Biochemist: Which surface of the target does the binder cover?

Structural biologist: An acid-rich patch of strands and loops on a lamin tail domain-containing protein from Halobacteriales. The binder is a nanobody, numbered sequentially. Structures and binding effects here are all computed, so however believable, they remain unmeasured.

Biochemist: The target is MTNDQERVHPTTLVLDEIHENPADRDAHHLNEEFVAFENDGPLPLAIGGWTVADESGAEYRFPKGTSLEAGERLVLRSGSGTDTDSTLYWSASEPVWANPGDTVVVRDAEGRVRIRESYNE

The starting nanobody is QVQLQESGGGLVQSGGSLRLSCAASRNISDFSMLGWYRQAPGNQRELVASINSYGRIKYVDSVKGRFTISRDIAENTVYLQMNSLNPEDTAVYYCKGRIIYIDSTHRYWGKGTQVTVSS

Here is the predicted structure of the unmutated complex.
């Protein structure tokens, strides 16, 4: 029997790393918590307006104009900082990625699920 | 059920060569990425080499020119040819695979194979 849950739509964006941190309970350590993405495809990928969310609904939106060249990697850190071409900052006030486990959901600018990946189950 | 099984590790003298194999329990063309990671004592696991379904190959800088990743679809196996080995290459080497399913992305790890490079 098929489930009515949203399907994952194909994309070359992949979740390369998930780093949750049990000690990261304040703003000074939030940047030790991060997720890393990579464009696995042969062509540049525009991800402006795409969102990254956890199971609880905390949401980060990629800035307009964000793109990844073929093979390029992009790190999203949970804390605060100044964005660069390779590192973006969520500016969360508390940890996003639960240590016992969580699900990372990435949606494109039209709201379609492009990544759904669980860890530490 | 997906399983990855490494083999080919062992003890080798500095300057020598080893070929690691990773056998998959399913068609390796089903993987969006297959690759090799390594972990030395006291260090985090690091990428060594990977190949994706589009044929893109990546290497960590310290192994470029010495290591070659390849795959054999008929044998469902991915290989790591390691030449000009030095003691800093000593580590447990792990095979990793990624499969994108209709509703999720899953990652699979092998159990690892020890590579020890002696002077």
């Amino acid at each position: 029997m098929t489930n009515d849950q949203e399907r994952v739509h194909p994309t070359t964006l992949v979740l390369d790393e998930i780093h949750e941190n049990p000690a990261d309970r304040d703003a000074h350590h939030l940047n030790e918590e991060f997720v890393a993405f990579e464009n696995d495809g042969p062509l540049p990928l525009a991800i402006g307006g795409w969102t990254v969310a956890d199971e609880s609904g905390a949401e980060y939106r990629f800035p307009k104009g964000t793109s990844l060249e073929a093979g390029e990697r992009l790190v999203l850190r949970s804390g605060s900082g100044t964005d660069t071409d390779s590192t973006l900052y969520w500016s969360a006030s508390e940890p996003v990625w639960a240590n016992p486990g969580d699900t990372v959901v990435v949606r494109d600018a039209e709201g379609r699920v492009r990544i759904r990946e669980s860890y530490n189950e | 059920q997906v399983q990855l099984q490494e083999s080919g590790g062992g003890l080798v003298q500095s300057g020598g060569s080893l070929r690691l194999s990773c056998a998959a329990s399913r068609n390796i063309s089903d993987f969006s990425m297959l690759g090799w990671y390594r972990q030395a004592p006291g260090n985090q696991r690091e990428l060594v080499a990977s190949i994706n379904s589009y044929g893109r190959i990546k290497y960590v800088d310290s192994v470029k020119g010495r290591f070659t990743i390849s795959r054999d679809i008929a044998e469902n196996t991915v290989y790591l040819q390691m030449n000009s080995l030095n003691p800093e290459d000593t580590a447990v080497y792990y095979c990793k695979g990624r499969i994108i399913y209709i509703d999720s992305t899953h990652r699979y790890w092998g159990k690892g194979t020890q590579v020890t490079v002696s002077s």

Every replacement is in the nanobody, tried on the best design so far, the baseline. What does D103G do in CDR3, where the Asp103 backbone hydrogen-bonds to target Arg116?

Structural biologist: Predicted binding is about the same, so the baseline stays. Glycine also bonds to Arg116, backbone to backbone, suggesting the side chain adds little.

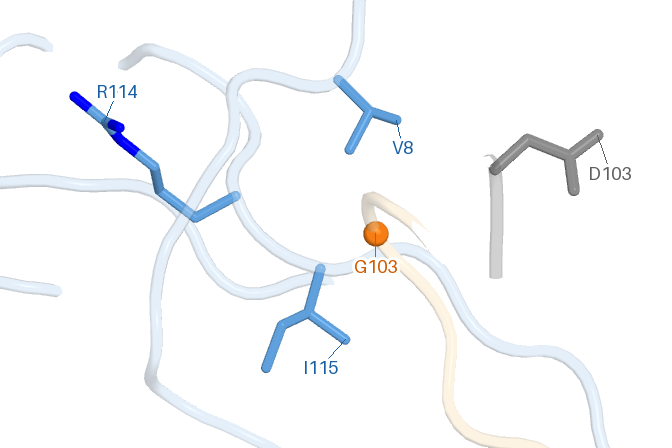
D103G near target Val8, Arg114 and Ile115, with the old side chain gray, the new orange and the target blue. Throughout, dashed lines are the polar contacts of just the one model drawn; only those that persist from model to model count as bonds in the text.

Biochemist: And I102Q? Ile102 shares a backbone hydrogen bond with target Val8.

Structural biologist: By the model, it is less likely to bind and has no reliable placement. A polar side chain may suit Val8's hydrophobic surface poorly.

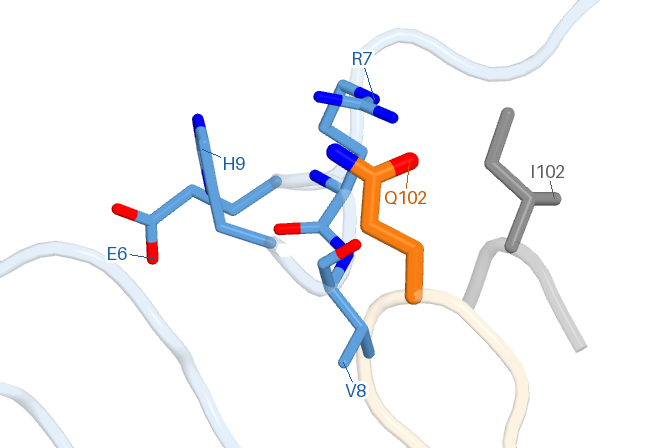
I102Q beside target Arg7, Val8 and His9.

Biochemist: What about Y101F, at a CDR3 position without lasting target contact?

Structural biologist: The model rates binding less likely and cannot settle the complex. The contacts don't explain why.

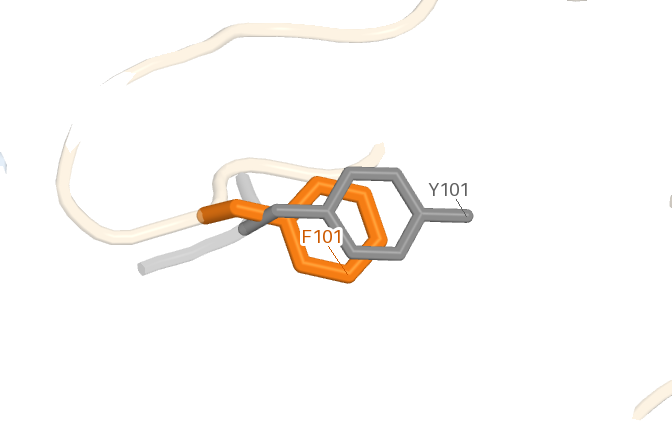
Y101F, with no target residue close enough to show.

Biochemist: Next is R98G/D103G. In CDR3, Arg98 rests against target Val14 and salt-bridges Asp40, while Asp103 bonds to Arg116.

Structural biologist: Binding becomes less likely in the model, with the placement uncertain. D103G alone is neutral here, so losing Arg98 is the probable cause.

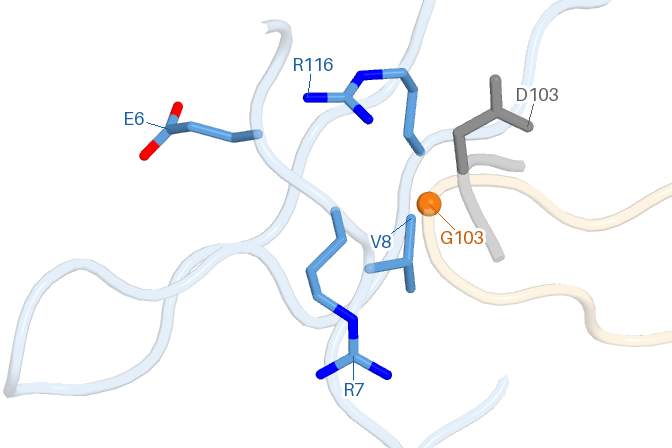
D103G, from this pair, near target Val8 and Arg116.

Biochemist: And Y54F in CDR2? Tyr54 lies against target Thr12, Gly41 and Pro42.

Structural biologist: That is predicted to be less likely to bind, and no dependable structure emerges. Only a hydroxyl goes, and the contacts don't reveal its role.

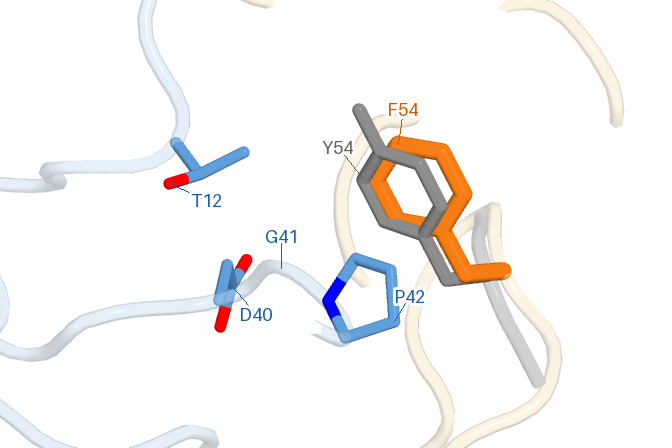
Y54F among target Thr12, Asp40, Gly41 and Pro42.

Biochemist: What does I100R do? Ile100, in CDR3, has no consistent partner.

Structural biologist: The model finds it more likely to bind, and it becomes the baseline. Arg100 hydrogen-bonds to the target backbone at Thr11 and Leu13 and leans on Val14, while nanobody Arg98 gains a salt bridge to target Glu38. Some CDR2 contacts go, but a long, positive side chain plausibly suits this acidic surface.

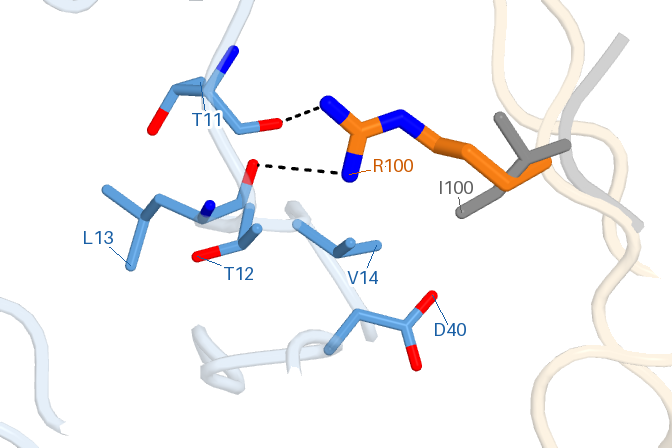
I100R with target Thr11, Leu13, Val14 and Asp40.

Biochemist: Then N52T/R98Y? Asn52 in CDR2 grazes target Gly71; Arg98 touches Val14 and now salt-bridges Asp16, Glu38 and Asp40.

Structural biologist: It is far less likely to bind, by the model, which cannot place it reliably. Tyrosine cannot balance that acid cluster, though either replacement could be responsible.

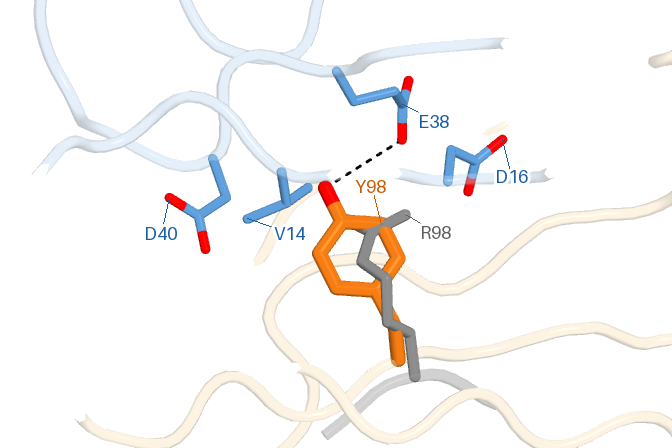
R98Y facing target Val14, Asp16, Glu38 and Asp40.

Biochemist: And N52T/K96H? Besides Asn52, that changes Lys96 in CDR3, which holds target Asp16 by a salt bridge and a bond to its backbone.

Structural biologist: Predicted binding is much less likely, and the arrangement is unresolved. Histidine is shorter and mostly neutral, so it may lose Asp16, but N52T is never tested alone.

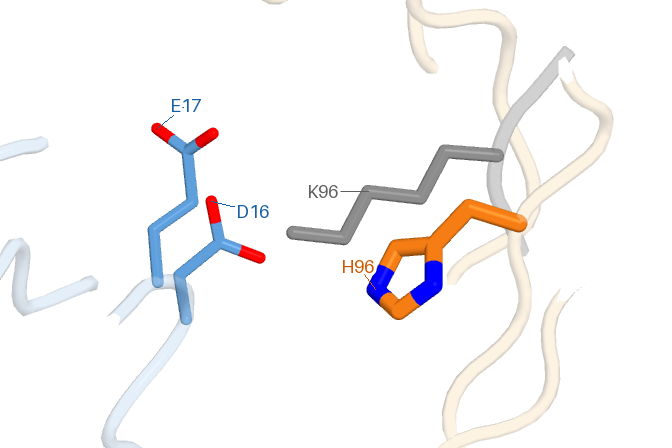
K96H near target Asp16 and Glu17.

Biochemist: What about R98N/T105L? Arg98 engages the acid cluster, and Thr105 in CDR3 hydrogen-bonds to target Glu117.

Structural biologist: The model makes this far less likely to bind, with no trustworthy placement. A charge and a hydroxyl both disappear beside acids, and either might matter.

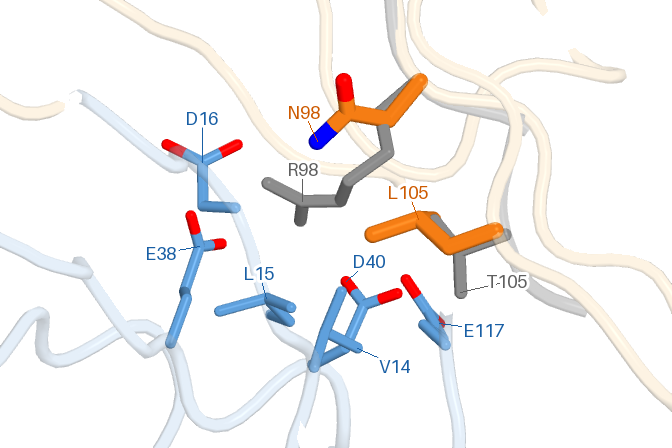
R98N/T105L with target Asp16, Glu38, Asp40 and Glu117.

Biochemist: And R107F? Arg107 in CDR3 bonds to the target backbone at Leu15 and Asp16 and salt-bridges Glu117.

Structural biologist: The computed likelihood of binding falls sharply, leaving the complex ill-defined. A bulky ring may fit badly among these acids.

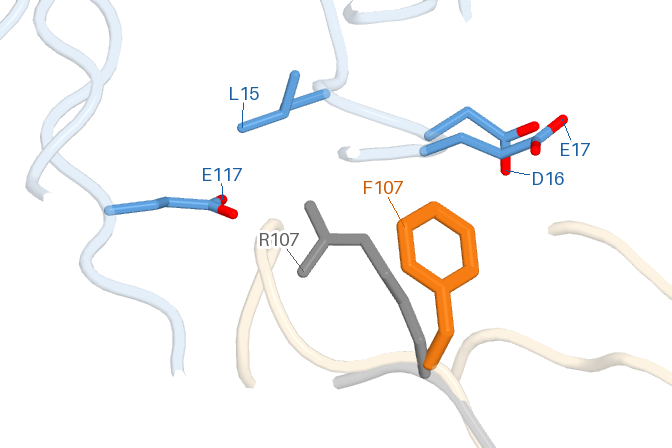
R107F near target Leu15, Asp16, Glu17 and Glu117.

Biochemist: The next step is S32A/R100E/R107H. Ser32 in CDR1 hydrogen-bonds to target Asp40, Arg100 to the Thr11 and Leu13 backbone, and Arg107 pairs with Glu117.

Structural biologist: By the model, far less likely to bind, and without a settled orientation. Glu100 might be repelled by the target's acids, but the effects can't be separated.

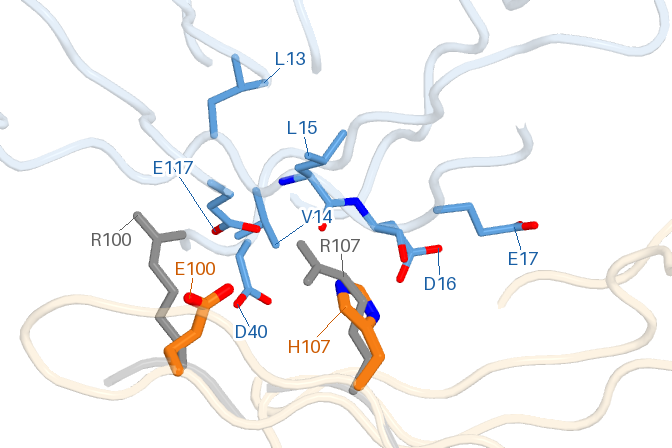
R100E/R107H with target Leu13, Asp16, Asp40 and Glu117.

Biochemist: What does D103G do on this baseline, where Asp103 makes no lasting contact?

Structural biologist: Here the model judges it more likely to bind, so it is carried forward. Gly103 bonds backbone to backbone with target Arg116, and nanobody Ile102 and Ser104 settle against target Val8 and Glu117, although Arg100 lets go of Thr11. Glycine may help the loop lie closer, apparently an advantage only with Arg100 present.

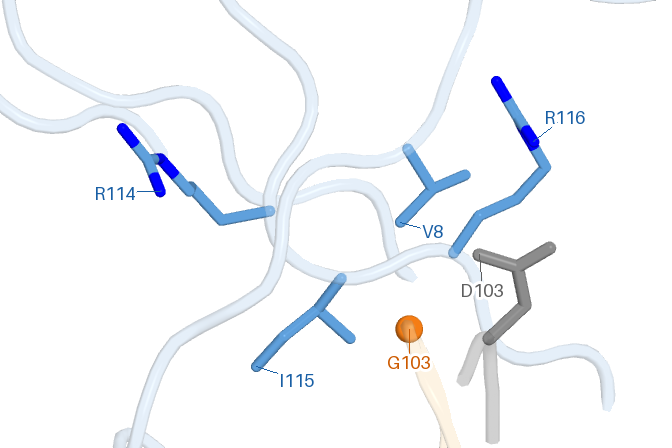
D103G near target Val8, Ile115 and Arg116.

Biochemist: And G103V, changing the glycine that bonds to Arg116?

Structural biologist: Less likely to bind, the model says. Valine touches target Val8, but the Arg116 bond goes, as do the contacts its neighbors just gained. A branched side chain probably crowds the loop.

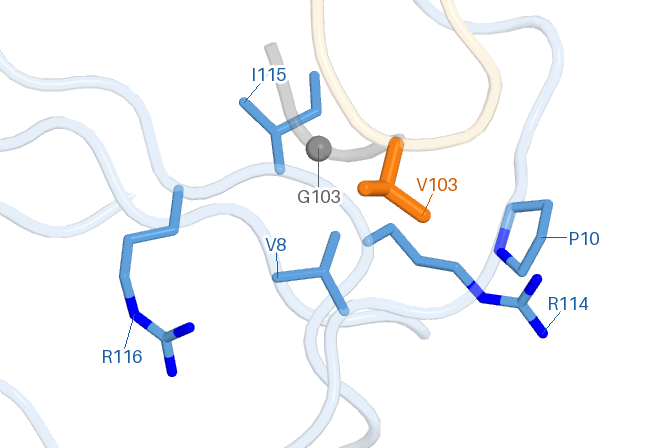
G103V among target Val8, Pro10 and Arg116.

Biochemist: What about I102L/T105S? Ile102 touches target Val8, and the Thr105 backbone bonds to Glu117.

Structural biologist: This pair is predicted to be more likely to bind and becomes the baseline. Leu102 covers Pro10 as well as Val8; Ser105 keeps the Glu117 bond and adds one to the target's Leu15 backbone. Either closer fit could explain the gain.

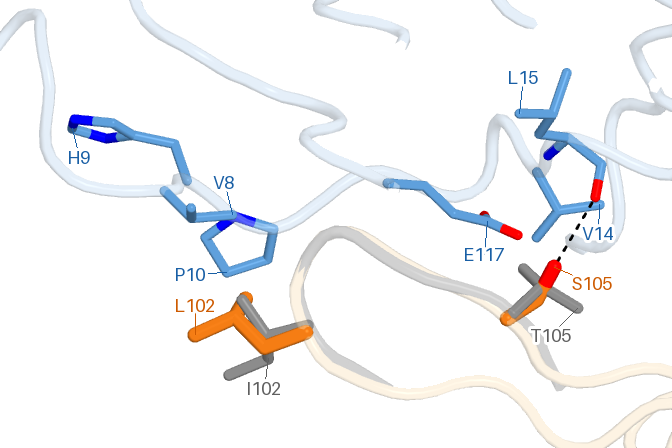
I102L/T105S with target Val8, Pro10, Leu15 and Glu117.

Biochemist: Then R98K/R100V/S104N? Both arginines touch target Val14, Arg98 bridges the acid cluster, Arg100 now salt-bridges Asp40, and Ser104 rests on Glu117.

Structural biologist: Binding is much less likely by the model, and the placement is unreliable. Valine drops a charge and lysine offers fewer hydrogen bonds than arginine, but no single replacement can be blamed.

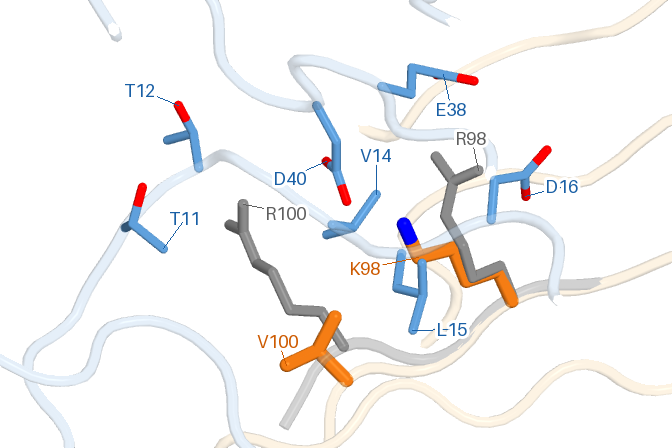
R98K/R100V near target Val14, Asp16, Glu38 and Asp40.

Biochemist: And R107V? Arg107 still holds target Leu15, Asp16 and Glu117.

Structural biologist: The model sees about the same chance of binding, so the baseline stands. Valine only brushes Asp16, so the salt bridge seems dispensable here. Phenylalanine's trouble may be its bulk, though its baseline differs.

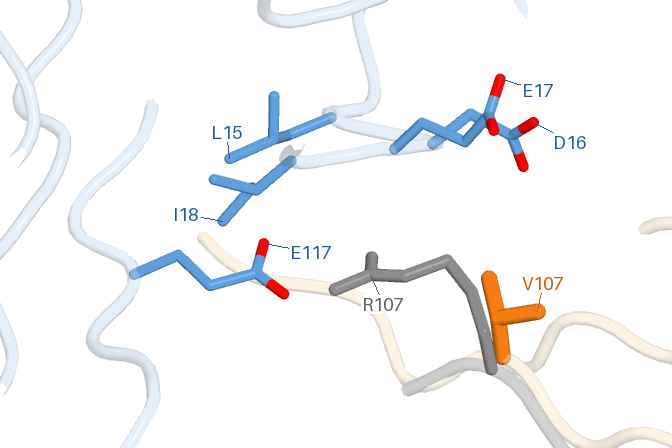
R107V beside target Leu15, Asp16 and Glu117.

Biochemist: What does R56I/S104T/R107K do? Arg56 in CDR2 lies against target Ala70, Ser104 against Glu117, and Arg107 keeps those same partners.

Structural biologist: It is more likely to bind, by the model, and takes over as baseline. Ile56 still touches Ala70, Thr104 adds a hydrogen bond to Glu117, and Lys107 retains the salt bridge and the Leu15 bond. The nanobody's framework Tyr37 also bonds to target Glu17. These added bonds may help, but the credit can't be divided.

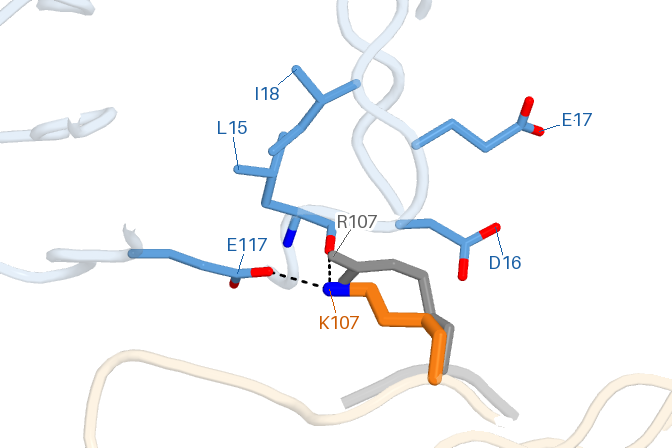
R107K with target Leu15, Asp16, Glu17 and Glu117.

Biochemist: And T104R? Thr104 touches and hydrogen-bonds to target Glu117.

Structural biologist: The predicted likelihood is essentially unchanged, and threonine stays. Arginine lies against Glu117 without a salt bridge, so extra positive charge apparently isn't enough by itself.

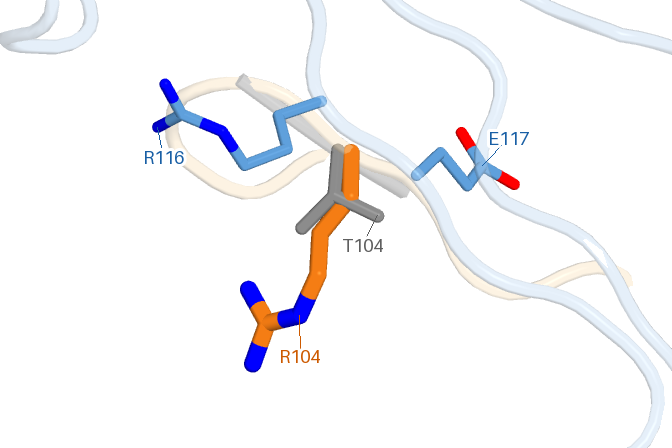
T104R beside target Arg116 and Glu117.

Biochemist: Which design is best overall?

Structural biologist: The one carrying R56I/I100R/I102L/D103G/S104T/T105S/R107K. By the model, it is far more likely to bind than the start, with a confidently predicted interface.

Its sequence is QVQLQESGGGLVQSGGSLRLSCAASRNISDFSMLGWYRQAPGNQRELVASINSYGIIKYVDSVKGRFTISRDIAENTVYLQMNSLNPEDTAVYYCKGRIRYLGTSHKYWGKGTQVTVSS

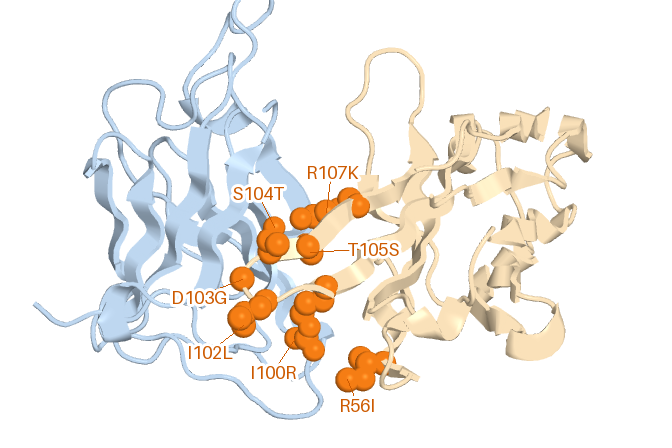
The final complex, with the target pale blue, the nanobody pale orange and changed side chains as orange spheres.

Biochemist: So what does this target want from a binder?

Structural biologist: The predictions favor positive side chains that reach its acids: nanobody Arg98 at target Asp16, Glu38 and Asp40, Arg100 at Asp40 and the Thr11 backbone, and Lys96 at Asp16. Further along CDR3, they favor hydrophobic Leu102 over target Val8 and Pro10, glycine at 103 against the Arg116 backbone, and small polar residues at 104 and 105 beside Glu117. Position 107 accepts arginine, lysine or valine. Nanobody Tyr54 covers the target's Gly41–Pro42 loop, with Ser32 and Tyr37 adding hydrogen bonds to the acids.

The predictions disfavor glutamine at 102, valine at 103, and phenylalanine at 54, 101 or 107. Replacing Lys96, Arg98 or Arg100 also looks risky, although that evidence comes from combined replacements.